# Side-chain edits in a minibinder against an N-acetyltransferase domain-containing protein

The binder covers a mostly helical surface of its target, an N-acetyltransferase domain-containing protein. One target helix exposes isoleucine and alanine side chains among acidic, basic and amide groups, while a neighbouring helix and a loop near the C-terminus add lysines at the edge. The binder is a 94-residue miniprotein whose starting design meets this surface through helices 2 and 3.

Target sequence: MTEKIRMATKDDAKAILAIYAPYVKETAITFEYEVPSLIDFEARIIQTLSRYPYLVAQKEDGTIVGYAYAGVYKGRAAYDWSCEVTIYLAKDVKSQGLGTRLYQALEVELQKLNIIQVLACVTAGNIGSIKFHEKLGYEQAGFFSNLGYKFNEWYDVVWLQKTIQPVTIPPKKFIPYKKDLR

Starting binder sequence: GYEQKLALARKIVFAGREILSDPSLSKDEQYEKLRKEFIRLMREAFGNAVSDESIEEVYLLVLYNVNTALENGQGDDAMMEKIAEPVADLIENL

Predicted structure:
């Protein structure tokens, strides 16, 4: 157990982008066509942290080998207790259970914000990711055929859902993540 | 007070829309011009009371939200006012 899981800062953007870029260029796991610039990616991290946690997994030598974050599911206030979650691991990482540890840490942070529902959007052909999420207690909640286009092909999408704390009436108020700023 | 910080946030966000939608500038030129204008406005308002790191984070929040609005065809005044609220909240905490 060598990786430390911590909150990201914008200074992690280069390392995170180095993990993300091969997925953009080589896979349909993300439907982004072009690797974002460093400054645009820094802006994404800051935007996420204005409301949601953004976590990185860092080896003892400082190397970032994975990340996970939450984002808005839908913008209307009725959805405040639901969010979308995303995880990426460096393609060559060998650490067993790293994805599980990242998602579990993310869910703990989201519980502190009174989030109840987490959703993951997965390309249907990514069987490994689907099985990974199901092992963590996610259930398939929706299937959309031919939803994304990339590499001159259409891809189906599966939405997976997990309830991470009790559904109460009324729910406790959503508390956006707040980074300490100076 | 808060009203002054909201006024600054509005000024920044509306300047951002103007710069980021300027078709005579490349994307890199838009980003650099916005950064320079943003630093000028923040230093005018706060002098040395705010750190360069804090200024950069506010700049990135503005960049993300204004670009996203413009890309979605939502560059009207109502949306810019809406973006100014979280910008003002961030400025308030500096």
């Amino acid at each position: 157990m060598t990786e430390k899981i911590r909150m990201a800062t914008k200074d992690d953007a280069k390392a995170i982008l180095a993990i993300y870029a091969p997925y953009v260029k080589e896979t349909a796991i993300t439907f982004e066509y072009e690797v974002p610039s460093l400054i645009d990616f820094e802006a994404r991290i800051i935007q996420t942290l204005s409301r949601y946690p953004y976590l990185v997994a860092q080896k003892e030598d400082g190397t970032i080998v994975g990340y996970a974050y939450a984002g808005v599911y839908k913008g209307r206030a009725a959805y405040d207790w639901s969010c979308e979650v995303t995880i990426y691991l460096a393609k060559d990482v060998k650490s067993q259970g790293l994805g599980t540890r990242l998602y579990q840490a993310l869910e703990v942070e989201l519980q502190k914000l009174n989030i109840i529902q987490v959703l993951a959007c997965v390309t249907a052909g990514n069987i490994g990711s689907i099985k990974f999420h199901e092992k963590l207690g996610y259930e398939q909640a929706g299937f959309f055929s031919n939803l994304g286009y990339k590499f001159n092909e259409w891809y189906d999408v599966v939405w997976l859902q997990k309830t991470i704390q009790p559904v109460t009436i009324p729910p406790k108020k959503f508390i956006p993540y707040k980074k300490d700023l100076r | 007070g808060y009203e002054q910080k909201l006024a600054l946030a509005r000024k920044i966000v509306f300047a951002g829309r103007e710069i980021l939608s300027d078709p005579s500038l490349s994307k890199d030129e838009q980003y650099e011009k916005l950064r320079k204008e943003f630093i000028r406005l923040m230093r005018e308002a706060f002098g040395n009371a705010v750190s360069d790191e804090s200024i950069e984070e506010v700049y990135l929040l503005v960049l993300y939200n204004v670009n996203t609005a413009l890309e979605n065809g939502q560059g009207d005044d109502a949306m810019m006012e809406k973006i100014a609220e979280p910008v003002a909240d961030l400025i308030e905490n500096l």

All structures and outcomes described here are computed, and none rests on a binding measurement. Each trial makes one edit to the current lead, the best design up to that point, and is judged against it.

## The central patch and its borders

Trial 1 makes the edit L60V in binder helix 3, where Leu60 lies against target Glu42, Ala43 and Ile46. In the prediction, L60V renders the binder far less sticky toward the target, and the starting design remains the current lead. The variant cannot be placed reliably on the target. Valine is hydrophobic but shorter than leucine, and probably fits this patch poorly.

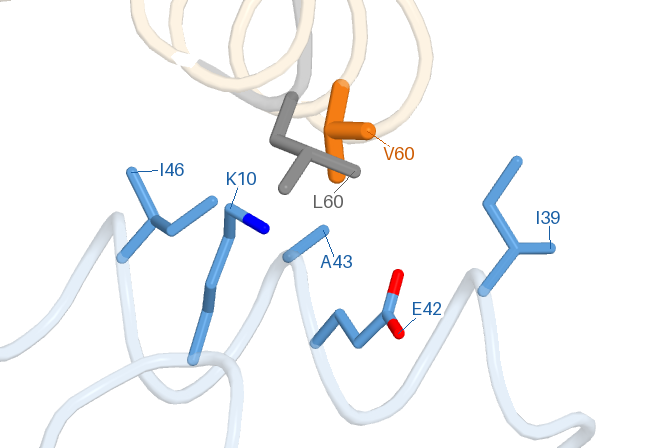
L60V near target Glu42, Ala43 and Ile46, with the old side chain in gray, the new one in orange and target residues in blue. Throughout, dashed lines are the polar contacts of just the one model drawn; some don't hold up in repeat predictions, and the text doesn't count them.

Trial 2 introduces Y31V in helix 2. Binder Tyr31 rests on target Ile39 and Asp40 and hydrogen-bonds to the aspartate. Y31V is expected to weaken the complex greatly and is not kept. No dependable bound arrangement emerges, plausibly because valine has neither the reach to cover Ile39 nor a polar group for Asp40.

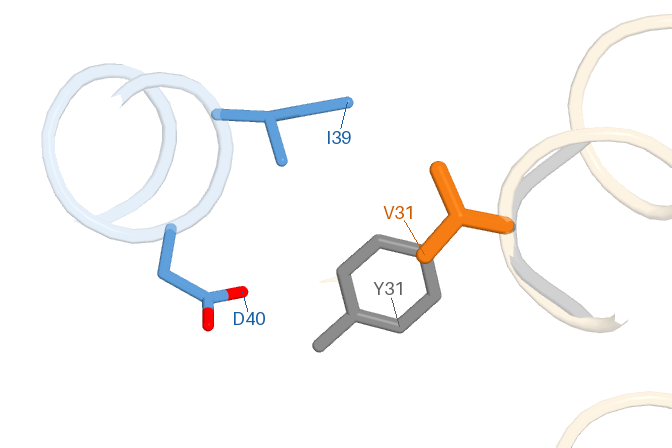
Y31V beside target Ile39 and Asp40, with the variant superimposed on the earlier design's pose.

Trial 3 tests L61F in helix 3, where binder Leu61 touches target Gln47. The sequence containing L61F is predicted to bind more tightly and becomes the current lead. Phe61 keeps the contact with Gln47 and also reaches target Ser50. These residues lie about a helical turn apart, and the broad ring seems better able to span them.

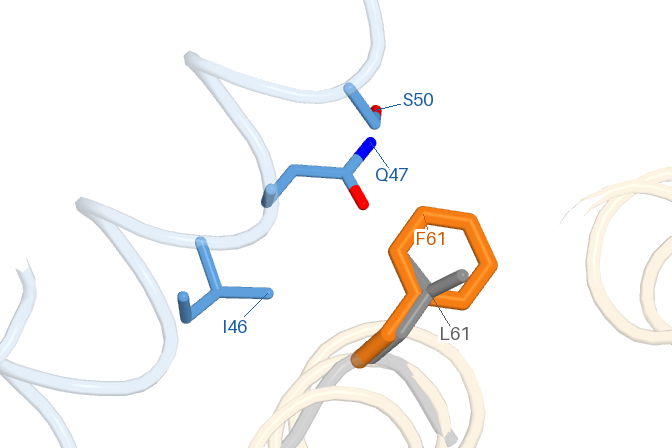
L61F with target Ile46, Gln47 and Ser50.

Trial 4 makes N65L, a turn further along helix 3, where binder Asn65 hydrogen-bonds to target Gln47. N65L is likely a large setback for predicted binding, so Asn65 stays. The variant's position on the target is uncertain. Leucine resembles asparagine in size, but its side chain cannot hydrogen-bond, which suggests that the pairing of amides matters.

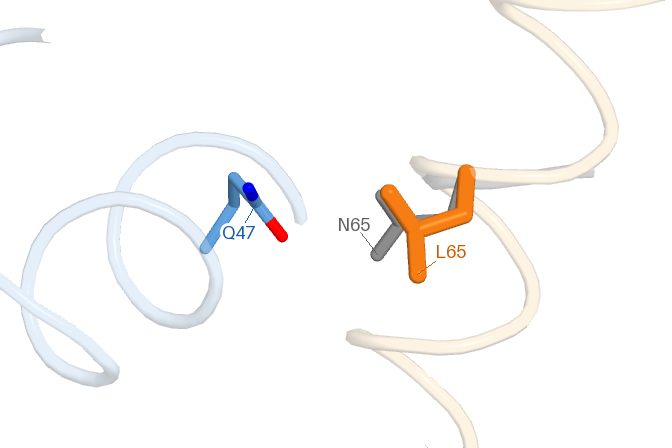
L65, introduced by N65L, opposite target Gln47.

## Along binder helix 3

Trial 5 introduces E53N. Binder Glu53 forms a salt bridge with target Lys10 but also sits near the negatively charged target Asp11. As modelled, E53N makes the binder stickier toward the target, and it joins L61F in the current lead. Asn53 hydrogen-bonds to Lys10. The neutral amide probably preserves a polar link while relieving repulsion from Asp11, so a salt bridge is best judged together with its surroundings.

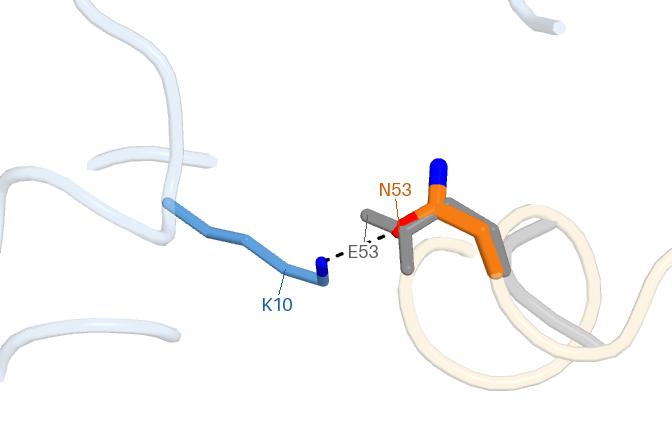
E53N next to target Lys10.

Trial 6 tests L60M. In the current lead, binder Leu60 contacts target Ile39, Glu42, Ala43 and Ile46. L60M is expected to destabilize the complex severely and is set aside. The variant has no well-defined binding mode. Methionine is close to leucine in volume but unbranched and more flexible, so hydrophobic bulk alone appears insufficient.

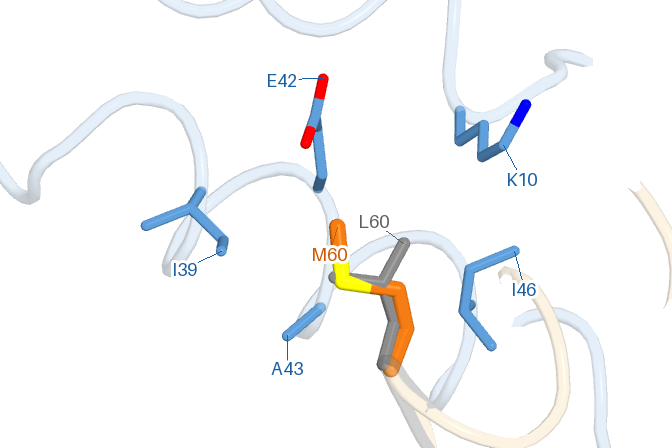
L60M overlaid on the earlier design's pose, near target Ile39, Glu42, Ala43 and Ile46.

Trial 7 makes L63K, where binder Leu63 leans on target Ile39. The sequence containing L63K is predicted to bind far more loosely, and Leu63 is retained. The model offers no trustworthy placement. A charged amine beside an isoleucine may be costly to desolvate, although the edit could also disturb the binder's own packing.

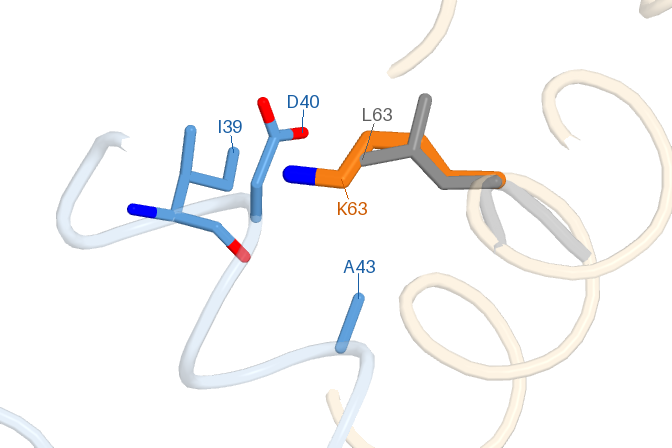
L63K superimposed on the earlier design's pose, with target Ile39, Asp40 and Ala43.

Trial 8 introduces N65H, replacing the binder amide that hydrogen-bonds to target Gln47. The computation marks N65H as a likely major setback, and the current lead stands. His65 only grazes Gln47. Histidine can form hydrogen bonds, but its ring presumably holds the donor and acceptor in unsuitable positions, so the link is lost here as it must be with leucine.

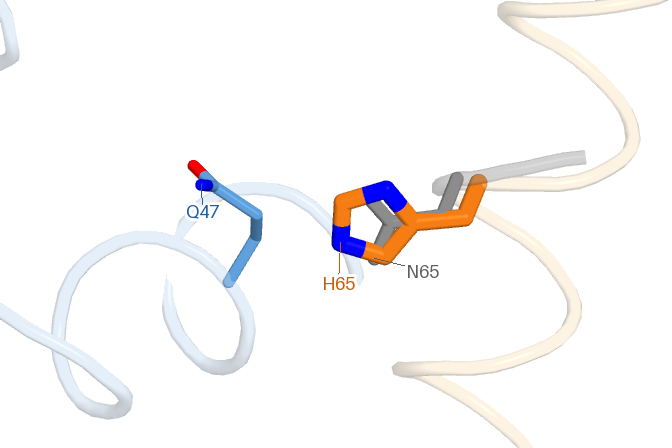
N65H beside target Gln47.

Trial 9 tests L60I, exchanging the binder leucine over target Ile39, Glu42, Ala43 and Ile46 for its isomer. In the model, L60I leaves the binder much less sticky, and it is dropped. No convincing docked structure results. Isoleucine branches next to the backbone, which changes its shape and suits a helix less well, and either effect could contribute.

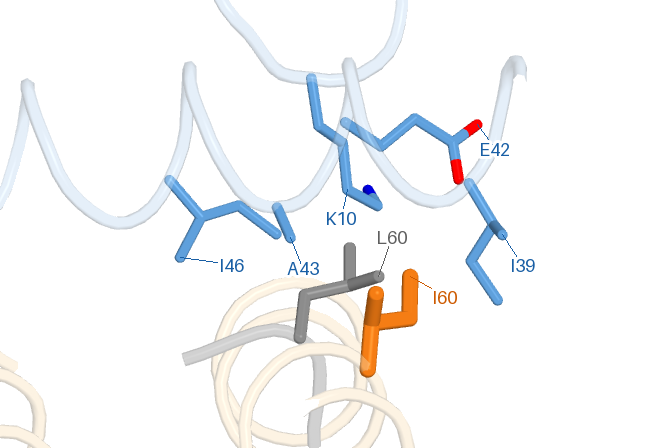
L60I among target Ile39, Glu42, Ala43 and Ile46.

## The helix 4 flank

Trial 10 makes L90F in helix 4, where binder Leu90 has only a glancing contact with target Leu181. L90F is expected to strengthen the complex and is carried forward with L61F and E53N. Phe90 settles against target Ile46 and Ser50. The larger ring probably lets helix 4 share in covering the target helix already engaged by helix 3.

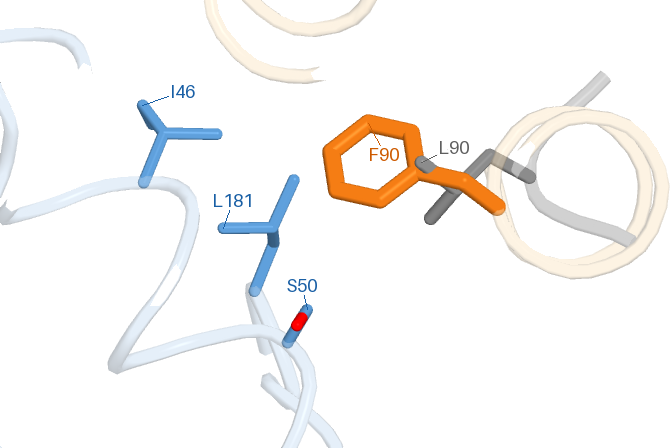
L90F with target Ile46, Ser50 and Leu181.

Trial 11 introduces F90D, replacing the binder ring that covers target Ile46 and Ser50. The sequence containing F90D is predicted to bind more loosely, so Phe90 stays. Asp90 touches target Leu181 instead. A short, charged side chain is a poor partner for isoleucine, and the loss of packing over Ile46 and Ser50 likely explains the decline.

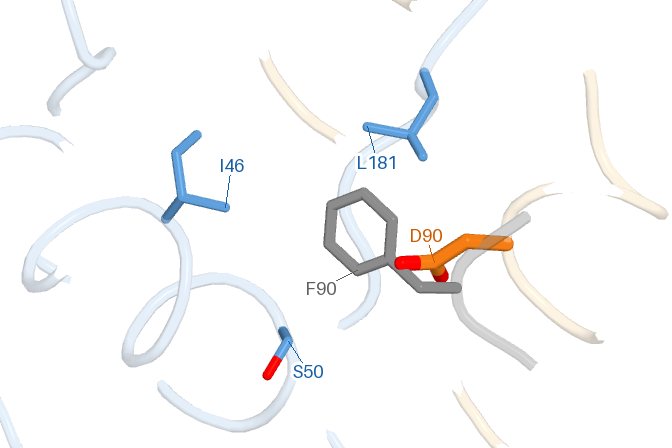
F90D with target Ile46, Ser50 and Leu181.

## In and around the helical contact face

Trial 12 tests F38V in helix 2, where binder Phe38 makes no persistent contact with the target. F38V is likely an improvement in predicted binding and enters the current lead. Val38 has no lasting target contact either, so the contacts do not explain the gain. A change in how the binder's helices sit together is one possibility.

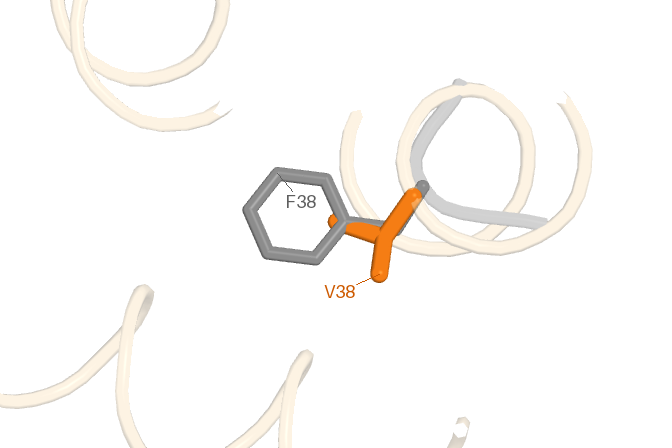
F38V in the binder, with no target residue near enough to be drawn.

Trial 13 makes L60T. Binder Leu60 now nestles among target Lys10, Glu42, Ala43 and Ile46. L60T is computed to render the binder far less sticky and is not adopted. Its bound orientation is unresolved. Threonine has the short, branched shape of valine plus a hydroxyl, and probably leaves the patch poorly filled.

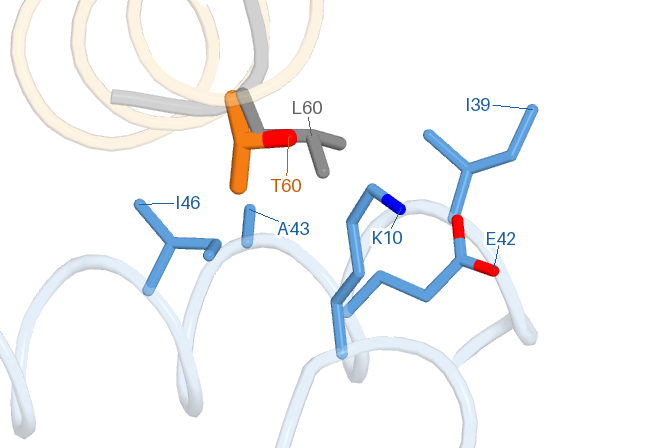
L60T overlaid on the earlier design's pose, near target Lys10, Glu42, Ala43 and Ile46.

Trial 14 introduces F90Y at the binder ring lying on target Ile46 and Ser50. F90Y is expected to leave the strength of the complex about unchanged, and the current lead keeps Phe90. Tyr90 contacts the same residues. The shared aromatic ring appears to do the work, with the hydroxyl tolerated but adding little.

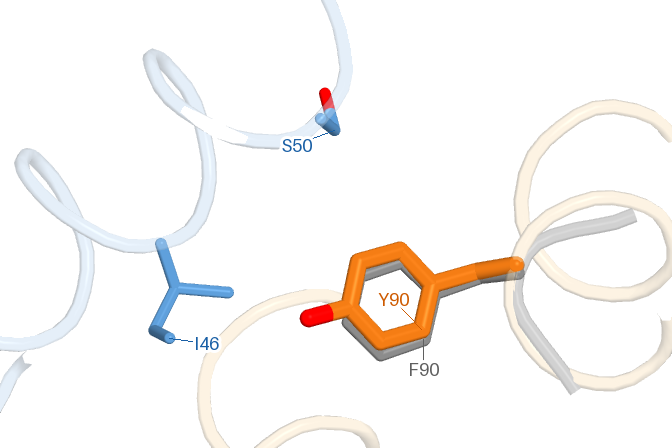
F90Y against target Ile46 and Ser50.

Trial 15 tests E37H in helix 2, where binder Glu37 has no consistent partner on the target. The sequence containing E37H is predicted to bind less tightly and is discarded. His37 also lacks such a partner, leaving the result unexplained by contacts. Altered charge or helix stability might be responsible.

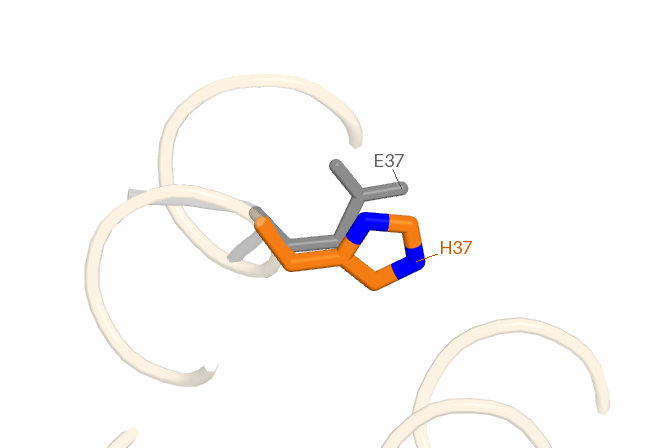
E37H in the binder, with no target residue close enough to show.

Trial 16 makes L60H, where binder Leu60 meets target Lys10, Glu42, Ala43 and Ile46. By prediction, L60H is likely a severe setback, and leucine remains. The variant cannot be docked with any certainty. A flat, polar ring presumably fails to reproduce the fit of leucine, as do the other replacements tried here.

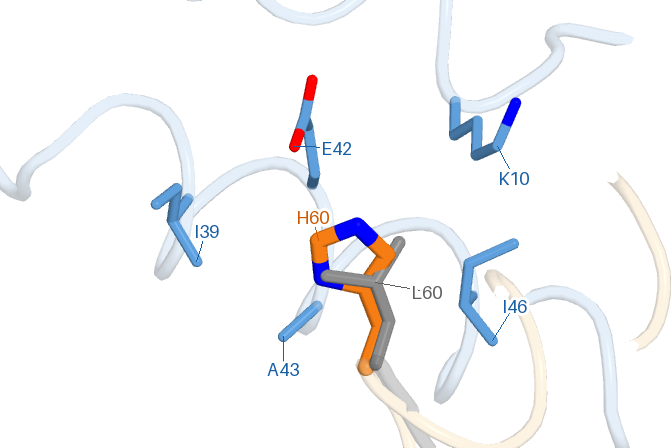
L60H superimposed on the earlier design's pose, with target Lys10, Glu42, Ala43 and Ile46.

## The charged rim

Trial 17 introduces E56D in helix 3. Binder Glu56 lies against target Lys10, close to the like charge of target Glu42. As modelled, E56D makes the binder about as sticky as before, and Glu56 is kept. Asp56 still touches Lys10 and forms a salt bridge with it. Exposed ion pairs compete with water, which may be why this one brings no clear benefit.

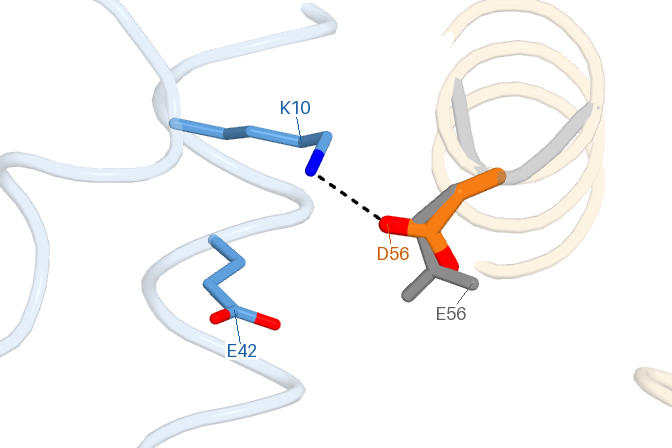
E56D near target Lys10 and Glu42.

Trial 18 tests Y31R, replacing the binder tyrosine that covers target Ile39 and Asp40 and hydrogen-bonds to the latter. Y31R is expected to weaken the complex and is not carried forward. Arg31 still touches Ile39 and forms a salt bridge with Asp40, but binder Lys27 loses its own salt bridge to that aspartate. Arginine has the reach and polarity that valine lacks, yet it seems merely to displace an existing partner while giving up the ring.

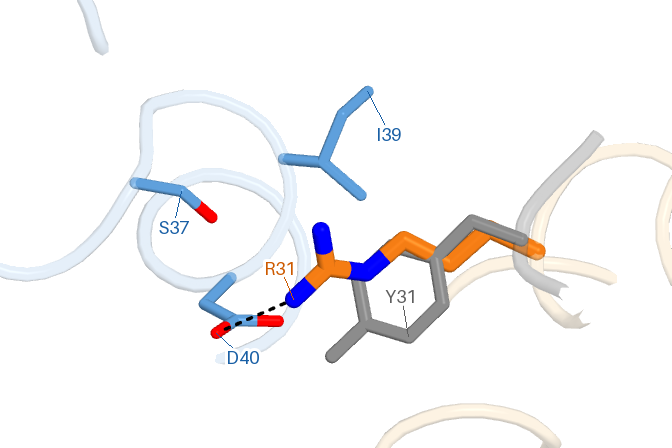
Y31R with target Ser37, Ile39 and Asp40.

## The complete interface

The best design overall carries F38V, E53N, L61F and L90F. It is predicted to bind far better than the starting design, and its interface is modelled with confidence.

Final binder sequence: GYEQKLALARKIVFAGREILSDPSLSKDEQYEKLRKEVIRLMREAFGNAVSDNSIEEVYLFVLYNVNTALENGQGDDAMMEKIAEPVADFIENL

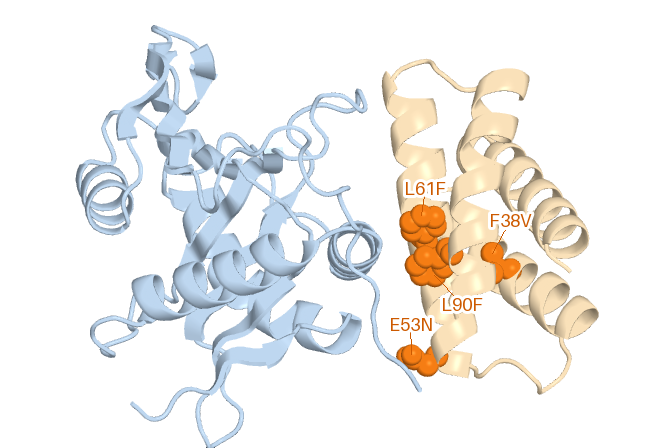
The whole final complex, with the target in pale blue, the binder in pale orange and side chains that differ from the start as orange spheres.

The predictions favor a binder centred on Leu60, which fits against target Lys10, Glu42, Ala43 and Ile46. Valine, isoleucine, methionine, threonine and histidine all fare far worse there. Aromatic rings at binder positions 61 and 90 extend the packing over target Ile46 and Ser50, with phenylalanine favored over leucine at both and tyrosine about as good at 90. Binder Tyr64 lies across target Ala43, Arg44 and Gln47, and binder Glu57 pairs with target Lys179, although neither position is tested.

Around this centre, the predictions favor closely matched polar partners: binder Tyr31 and Lys27 for target Asp40, binder Asn65 for target Gln47, and a neutral binder Asn53 for target Lys10, whose neighbour is acidic. Away from the contact face, they prefer binder Val38 to phenylalanine and Glu37 to histidine, for reasons that remain unclear. They argue against reshaping Leu60, giving up the Tyr31 ring or the Asn65 amide, and putting lysine at binder position 63 or aspartate at 90 in place of a hydrophobic side chain.